Researcher: The target is a DUF6881 domain-containing protein from Actinomyces: MSQYILSDWRSDDPENPFIVFVQIDSERYLERIINVFRDGRVEIESLWEEDPINISPPVPELQFINDQDEFTACYTTASLFETTWKEATDTRRLSPTSVNNLMQTLHNPDQGSGSA

The starting minibinder is: MSLEEEIEEKAELAAEHLKKITKTGDEEEIDRELRKFRIRVKAPYFSPYGPKKGKEIVDELIRKIREKLIKLFAQ

Co-folded model of the target and the binder:
């Protein structure tokens, strides 16, 4: 069963994405990733179909990510991920409205803490 | 398998894959393709390791891929 993690990455380097949205499998290995850049560009990746060996490590528990000063992360829904994935694959960008929705999800802790 | 061994194995696989899609093997073309590849793998390594450790791992991975890719084109 897949899980979905949405992250805010506060990096000084503008070449780094500021939003990272991942789908992970039951062993926490990456299945799909959406990297969002400050100008609205996205880079997407899934496992290489021809070479299915996953070159990425498993995603750590949310607490480890959130203990880092430059990251804020939450679990979120498959629906949000699939909507975001579709826009990213169709246009290679996210609209300002879509970006704001992701940031609202991250900044609204009652949504991230509601699974308590 | 140690982290160093995993980086080596993944660098070999990535270099062979990139060799299939890289046309000329000029050092400028190789560096352009590696810059694109670096952007694609940053988040996969930065998310689990953080920006400092993730950067170190990505830098080492890219360096190894470059060495292997140059050798593949020299064959």

Modeller: None of these binders has been made or assayed; structures and binding effects alike are predictions.

Researcher: If we introduce Tyr49Ile/Gly50Leu, should we expect the binder to improve?

Modeller: No, expect a steep decline, leaving the starting design as the incumbent. Its Tyr49 rests on target Pro57, and its loop residue Gly50 grazes target Gln68. The mutant cannot be placed reliably, so the cause is uncertain; the loop may need glycine's flexibility.

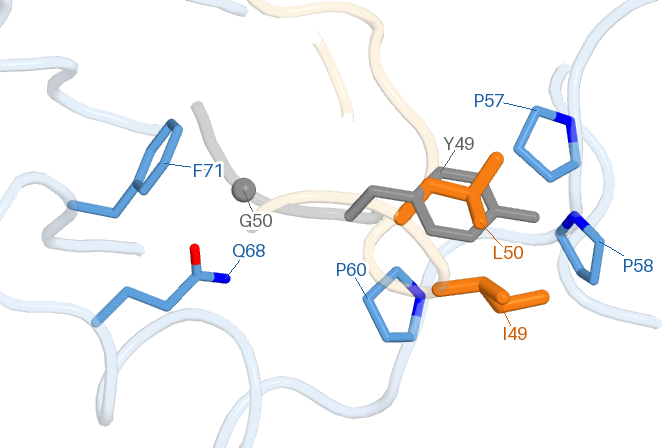
Tyr49Ile/Gly50Leu overlaid on the earlier pose near target Pro57 and Gln68, with old side chains gray, new ones orange and target residues blue. In every panel, a dashed line is a polar contact in that particular model; the text follows the consensus of the predictions, so the two can differ.

Researcher: Does Lys10Asn/Phe46Ile tighten or loosen the complex?

Modeller: Neither; predicted binding is about the same. Binder position 10, in the first helix, loses its hydrogen bond to target Asn54's backbone but still touches Ile55. In the second helix, Ile46 keeps phenylalanine's contact with target Trp9 and adds Phe71.

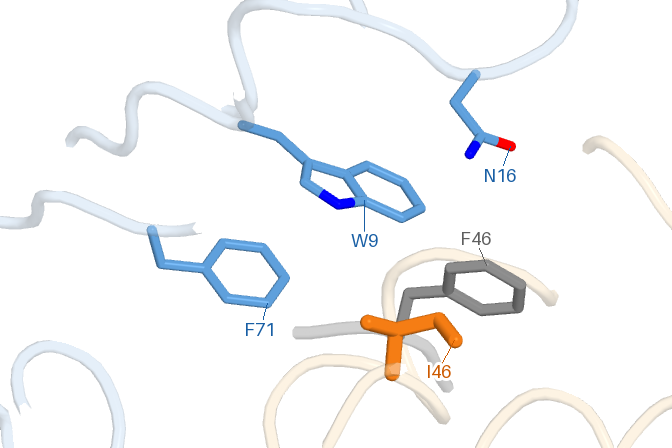
Phe46Ile beside target Trp9, Asn16 and Phe71.

Researcher: Can Tyr45Asn/Pro48Ala/Gly50Val be regarded as beneficial?

Modeller: No, it is predicted to be highly detrimental. The incumbent's Tyr45 hydrogen-bonds to target Ile55's backbone, while its Pro48 lies against target Pro57 and Pro60. No dependable pose shows what replaces these contacts. Losing Gly50 is again a suspect, though unproven.

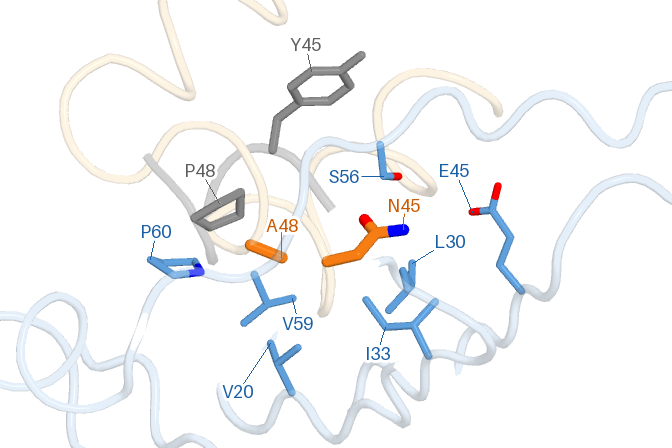
Tyr45Asn/Pro48Ala overlaid on the earlier pose near target Ser56, Val59 and Pro60.

Researcher: Does Phe37Tyr/Arg40Pro strengthen binding?

Modeller: No, predicted binding gets weaker. Binder Phe37 sits against target Trp48 and Ile55, while binder Arg40 only skims the surface. The mutant's placement is uncertain, but proline lacks a backbone amide hydrogen and may disrupt the second helix.

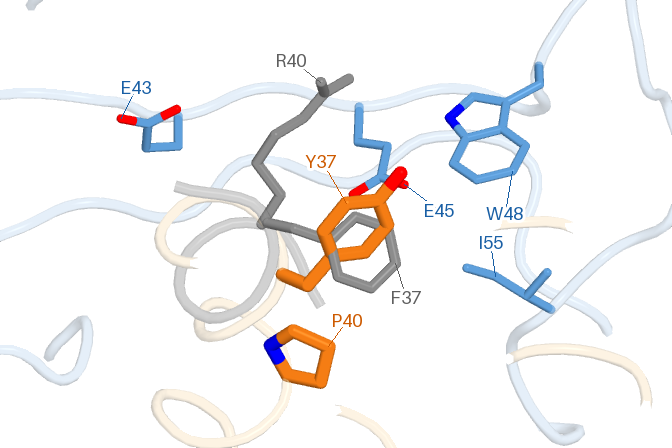
Phe37Tyr/Arg40Pro overlaid on the earlier pose near target Glu45, Trp48 and Ile55.

Researcher: Should we expect improvement from Arg40Met/Ser47Phe?

Modeller: Yes, a large improvement is expected, and this becomes the incumbent. Binder Ser47 hardly reaches the target, whereas Phe47 nestles among target Val59, Pro60, Ile65 and Phe71, its backbone hydrogen-bonding to Gln68. Met40 replaces arginine's glancing contacts with packing against target Glu45 and Leu47. Filling the hydrophobic pocket probably helps, though neither mutation appears alone.

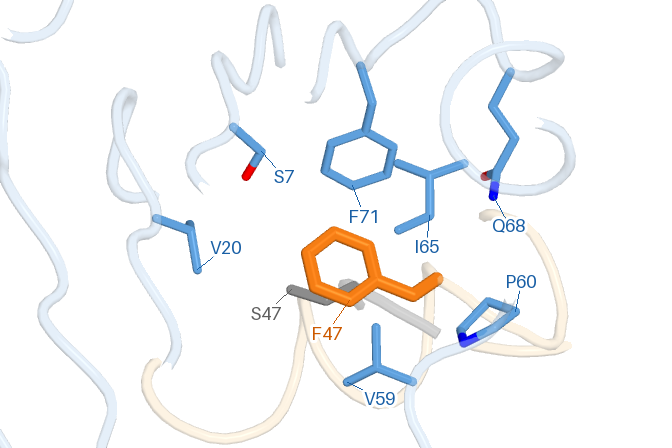
Ser47Phe among target Val59, Pro60, Ile65, Gln68 and Phe71.

Researcher: In the model, does Lys10Gln/Met40Gln tighten or loosen that complex?

Modeller: Neither; modelled binding hardly moves. Binder Gln10 preserves lysine's hydrogen bond to target Asn54's backbone and adds one to Ile55's. Binder Gln40 stays against target Glu45 but leaves Leu47, suggesting that contact is dispensable.

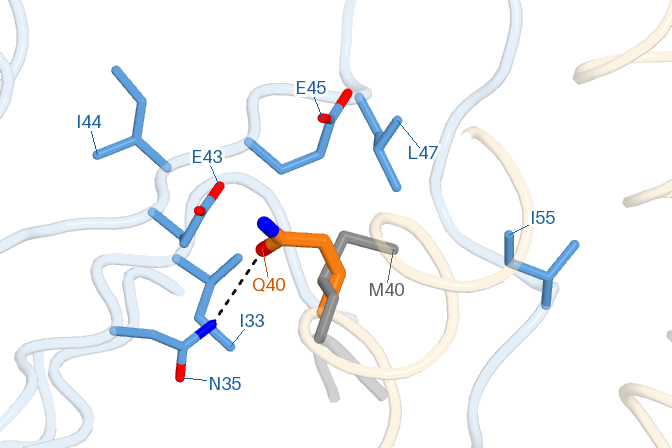
Met40Gln near target Glu45, Leu47 and Ile55.

Researcher: Is His17Phe/Ile39Ala beneficial for engaging the target?

Modeller: No, it is predicted to be detrimental. Binder position 17 keeps target Ile53 but loses Asp51, plausibly a better partner for histidine than for a nonpolar ring. Shortening binder Ile39 leaves only faint contact where it had packed against target Phe37. Either loss could matter.

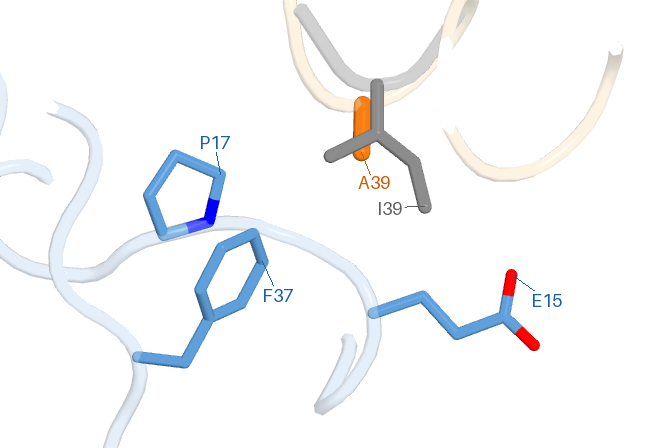
Ile39Ala near target Glu15, Pro17 and Phe37.

Researcher: Does Phe46Met/Phe47Tyr/Tyr49Arg strengthen binding?

Modeller: No, computed binding weakens. Met46 retains target Trp9 and Phe71, and Tyr47 stays in the pocket, adding a hydrogen bond to target Ser7. Arg49 loses tyrosine's light touch on target Pro57. These modest changes do not readily explain the decline.

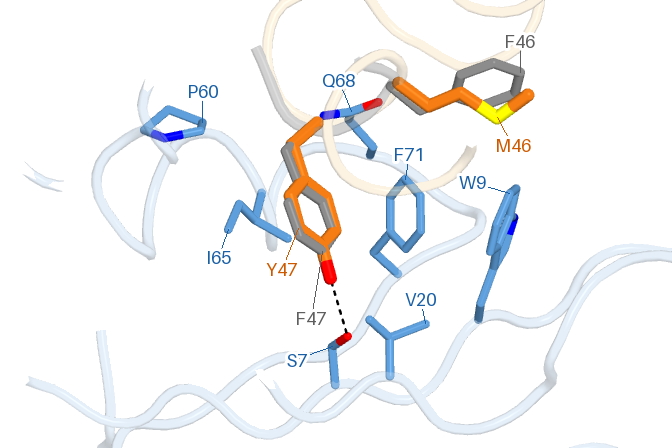
Phe46Met/Phe47Tyr near target Ser7, Trp9, Ile65 and Phe71.

Researcher: If we introduce Ile39Ala/Pro48Ala, should the binder improve?

Modeller: Yes, expect a large gain, making this the incumbent. Binder position 39 trades target Phe37 for packing against Glu43 and a hydrogen bond from its own backbone to Asn35. Ala48 keeps target Pro57 but releases Pro60, and binder Ala14 now meets target Trp48 and Ile55. The helices may settle differently. Both mutations also occur in earlier losing mutants, so context seems important.

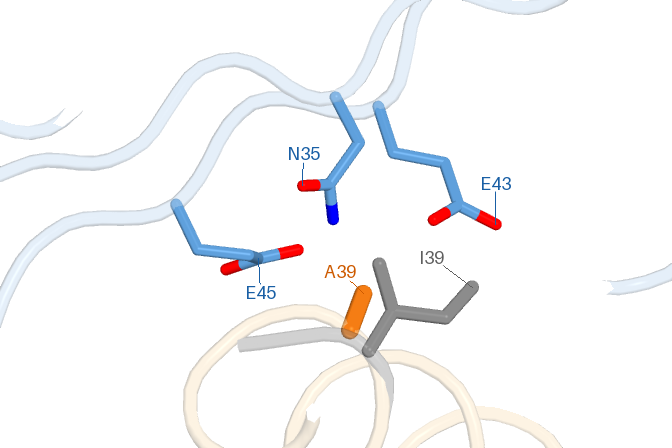
Ile39Ala near target Asn35, Glu43 and Glu45, with the old binder overlaid on the new pose.

Researcher: Does Phe37Val/Tyr45Phe/Phe46Ala tighten or loosen the complex?

Modeller: It tightens the modelled complex, and all three carry forward. Val37 keeps target Trp48 but loses Ile55, which binder Met40 and Val41 now reach. Phe45 still lies on target Ser56 and Pro57 without tyrosine's hydrogen bond, and Ala46 still touches target Trp9. Less bulk may allow a closer fit, but no single mutation can be credited.

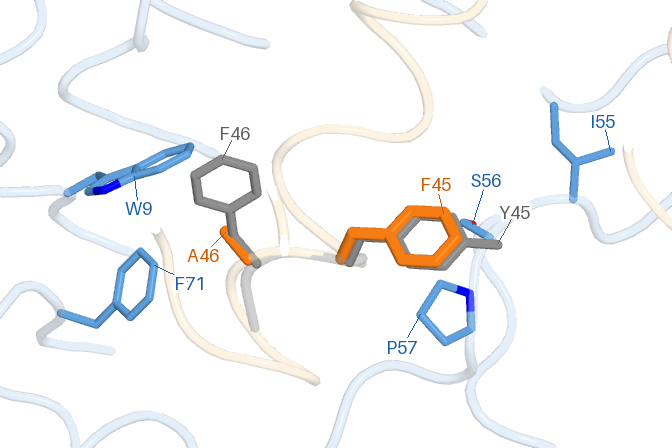
Tyr45Phe/Phe46Ala beside target Trp9, Ser56 and Pro57.

Researcher: Can Ala14Ser/Lys42Gln be considered beneficial?

Modeller: No, it is predicted to be inconsequential. Ser14 touches target Trp48 as alanine does. Gln42 remains against target Trp9 but drops lysine's hydrogen bonds to Asn16 and the Glu15 backbone, apparently at little cost.

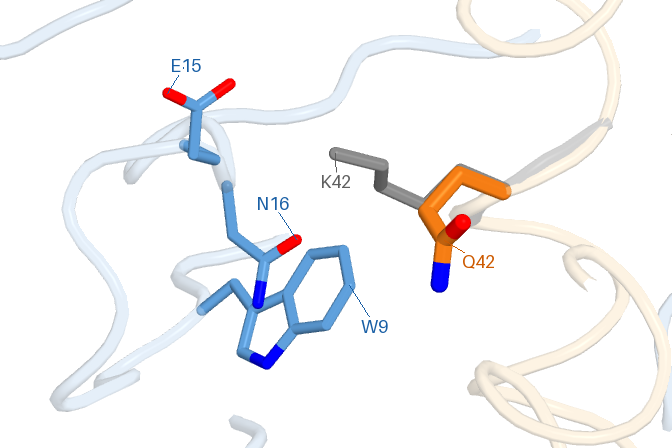
Lys42Gln beside target Trp9, Glu15 and Asn16.

Researcher: Does Ala39Gly/Lys53Gly strengthen binding?

Modeller: No, predicted binding stays about the same. Gly39 gives up target Glu43 but keeps the backbone hydrogen bond to Asn35, which needs no binder side chain. Binder position 53, in the third helix, has no lasting target contact either way.

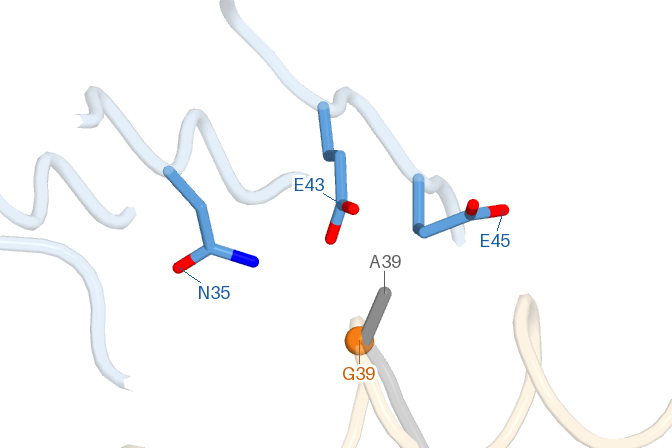
Ala39Gly near target Asn35, Glu43 and Glu45.

Researcher: Should we expect Ala14Arg/Lys42Glu to improve the binder?

Modeller: No, expect a decline. Arg14 leaves target Trp48 for Ile55 and a salt bridge with Asp51, while binder His17 and Lys20 lose their bonds to that aspartate, suggesting competition. Glu42 loses lysine's hydrogen bonds, but glutamine does so harmlessly; any penalty there more likely reflects negative charge near target Glu15.

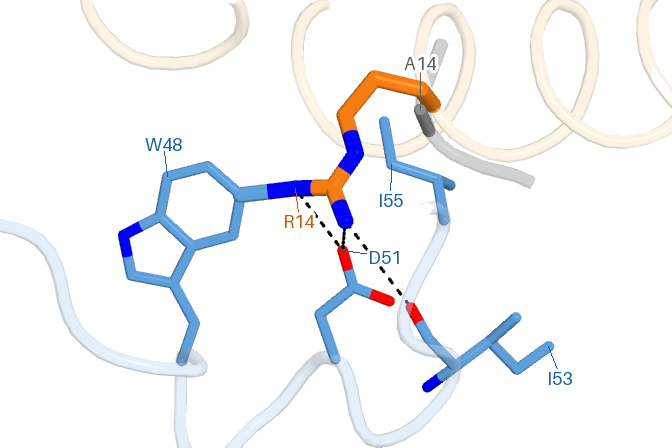
Ala14Arg among target Trp48, Asp51, Ile53 and Ile55.

Researcher: Does Lys10Asp/Phe47Tyr make the complex tighter or looser?

Modeller: Neither, in the model. Asp10 loses target Asn54 but keeps Ile55. Tyr47 preserves most pocket contacts, losing target Val20 while hydrogen-bonding to Ser7. The pocket seems to accommodate either ring.

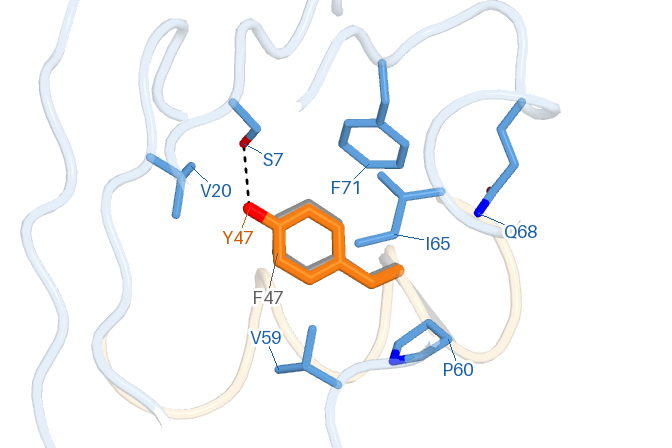
Phe47Tyr among target Ser7, Val20, Ile65 and Phe71.

Researcher: Is Ala14Ile/Phe45Asn beneficial?

Modeller: No, its predicted effect is negligible. Ile14 adds target Ile55 to the Trp48 contact, while Asn45 keeps target Pro57 and loses Ser56. The changes may offset each other or both be minor.

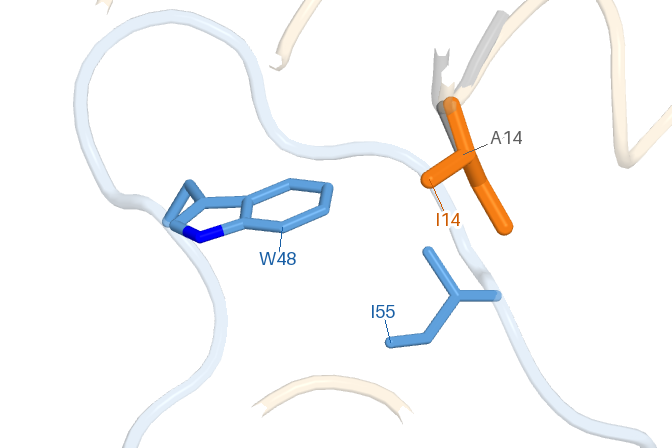
Ala14Ile beside target Trp48 and Ile55.

Researcher: Does Phe45Asn/Ala48Ile strengthen binding?

Modeller: No, computed binding is much the same. Asn45 again loses target Ser56, while the larger Ile48 reaches target Pro60 as well as Pro57. An aromatic ring at binder position 45 appears optional in this background.

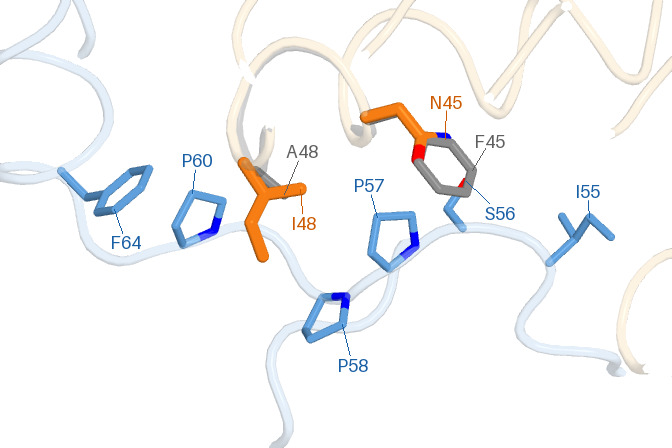
Phe45Asn/Ala48Ile along target Ser56, Pro57 and Pro60.

Researcher: If we introduce Leu18Trp/Tyr49Gln/Pro51Thr, should we expect improvement?

Modeller: No, expect a sharp decline. Trp18 meets target Trp48 more fully than leucine, but binder Ala14 loses that contact. Gln49 lets go of target Pro57. Thr51 exchanges proline's packing against target Glu70 and Phe71 for contact with Trp9 and hydrogen bonds to Trp9 and Glu70. The new contacts may not repay the lost packing.

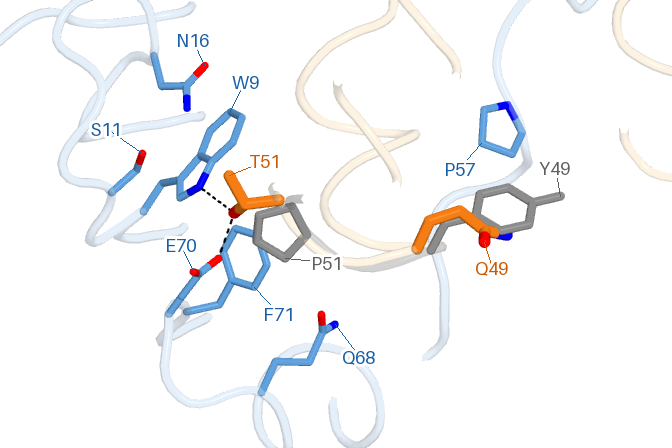
Tyr49Gln/Pro51Thr near target Trp9, Pro57, Glu70 and Phe71.

Researcher: Which design ranks best overall?

Modeller: The incumbent carrying Phe37Val/Ile39Ala/Arg40Met/Tyr45Phe/Phe46Ala/Ser47Phe/Pro48Ala, predicted to bind far better than the start, with a confidently modelled interface: MSLEEEIEEKAELAAEHLKKITKTGDEEEIDRELRKVRAMVKAPFAFAYGPKKGKEIVDELIRKIREKLIKLFAQ

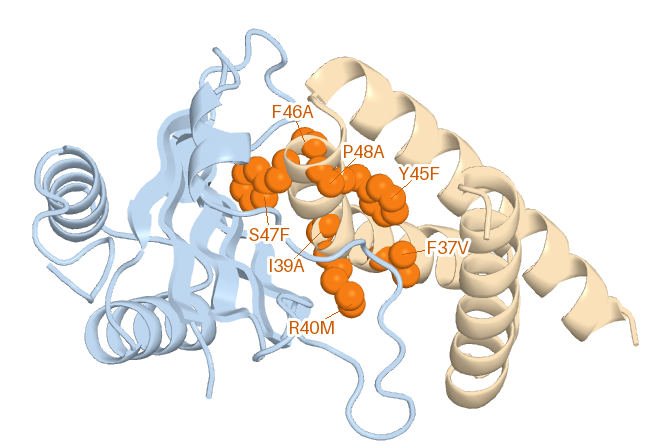
The whole final complex, with the target pale blue, the binder pale orange and side chains that differ from the start as orange spheres.

Researcher: What does this target want from a binder?

Modeller: The predictions favor an aromatic ring at binder position 47, in the pocket lined by target Val20, Val59, Pro60, Ile65 and Phe71. Along the same helix they favor compact residues at 37, 39 and 46, with the backbone at 39 bonding to target Asn35, alanine or isoleucine at 48, and uncharged methionine or glutamine at 40. The binder's first helix covers target Trp48 and Ile53 and offers His17 and Lys20 to target Asp51. Binder positions 10 and 45 are tolerant.

Because the mutations come in groups, the cautions are inferences. The predictions favor keeping binder Tyr49, Gly50 and Pro51, since every mutant altering them ranks lower, and avoiding proline at 40, phenylalanine at 17, and arginine at 14 combined with glutamate at 42. Overall, they reward well-fitted nonpolar packing more than extra side-chain hydrogen bonds.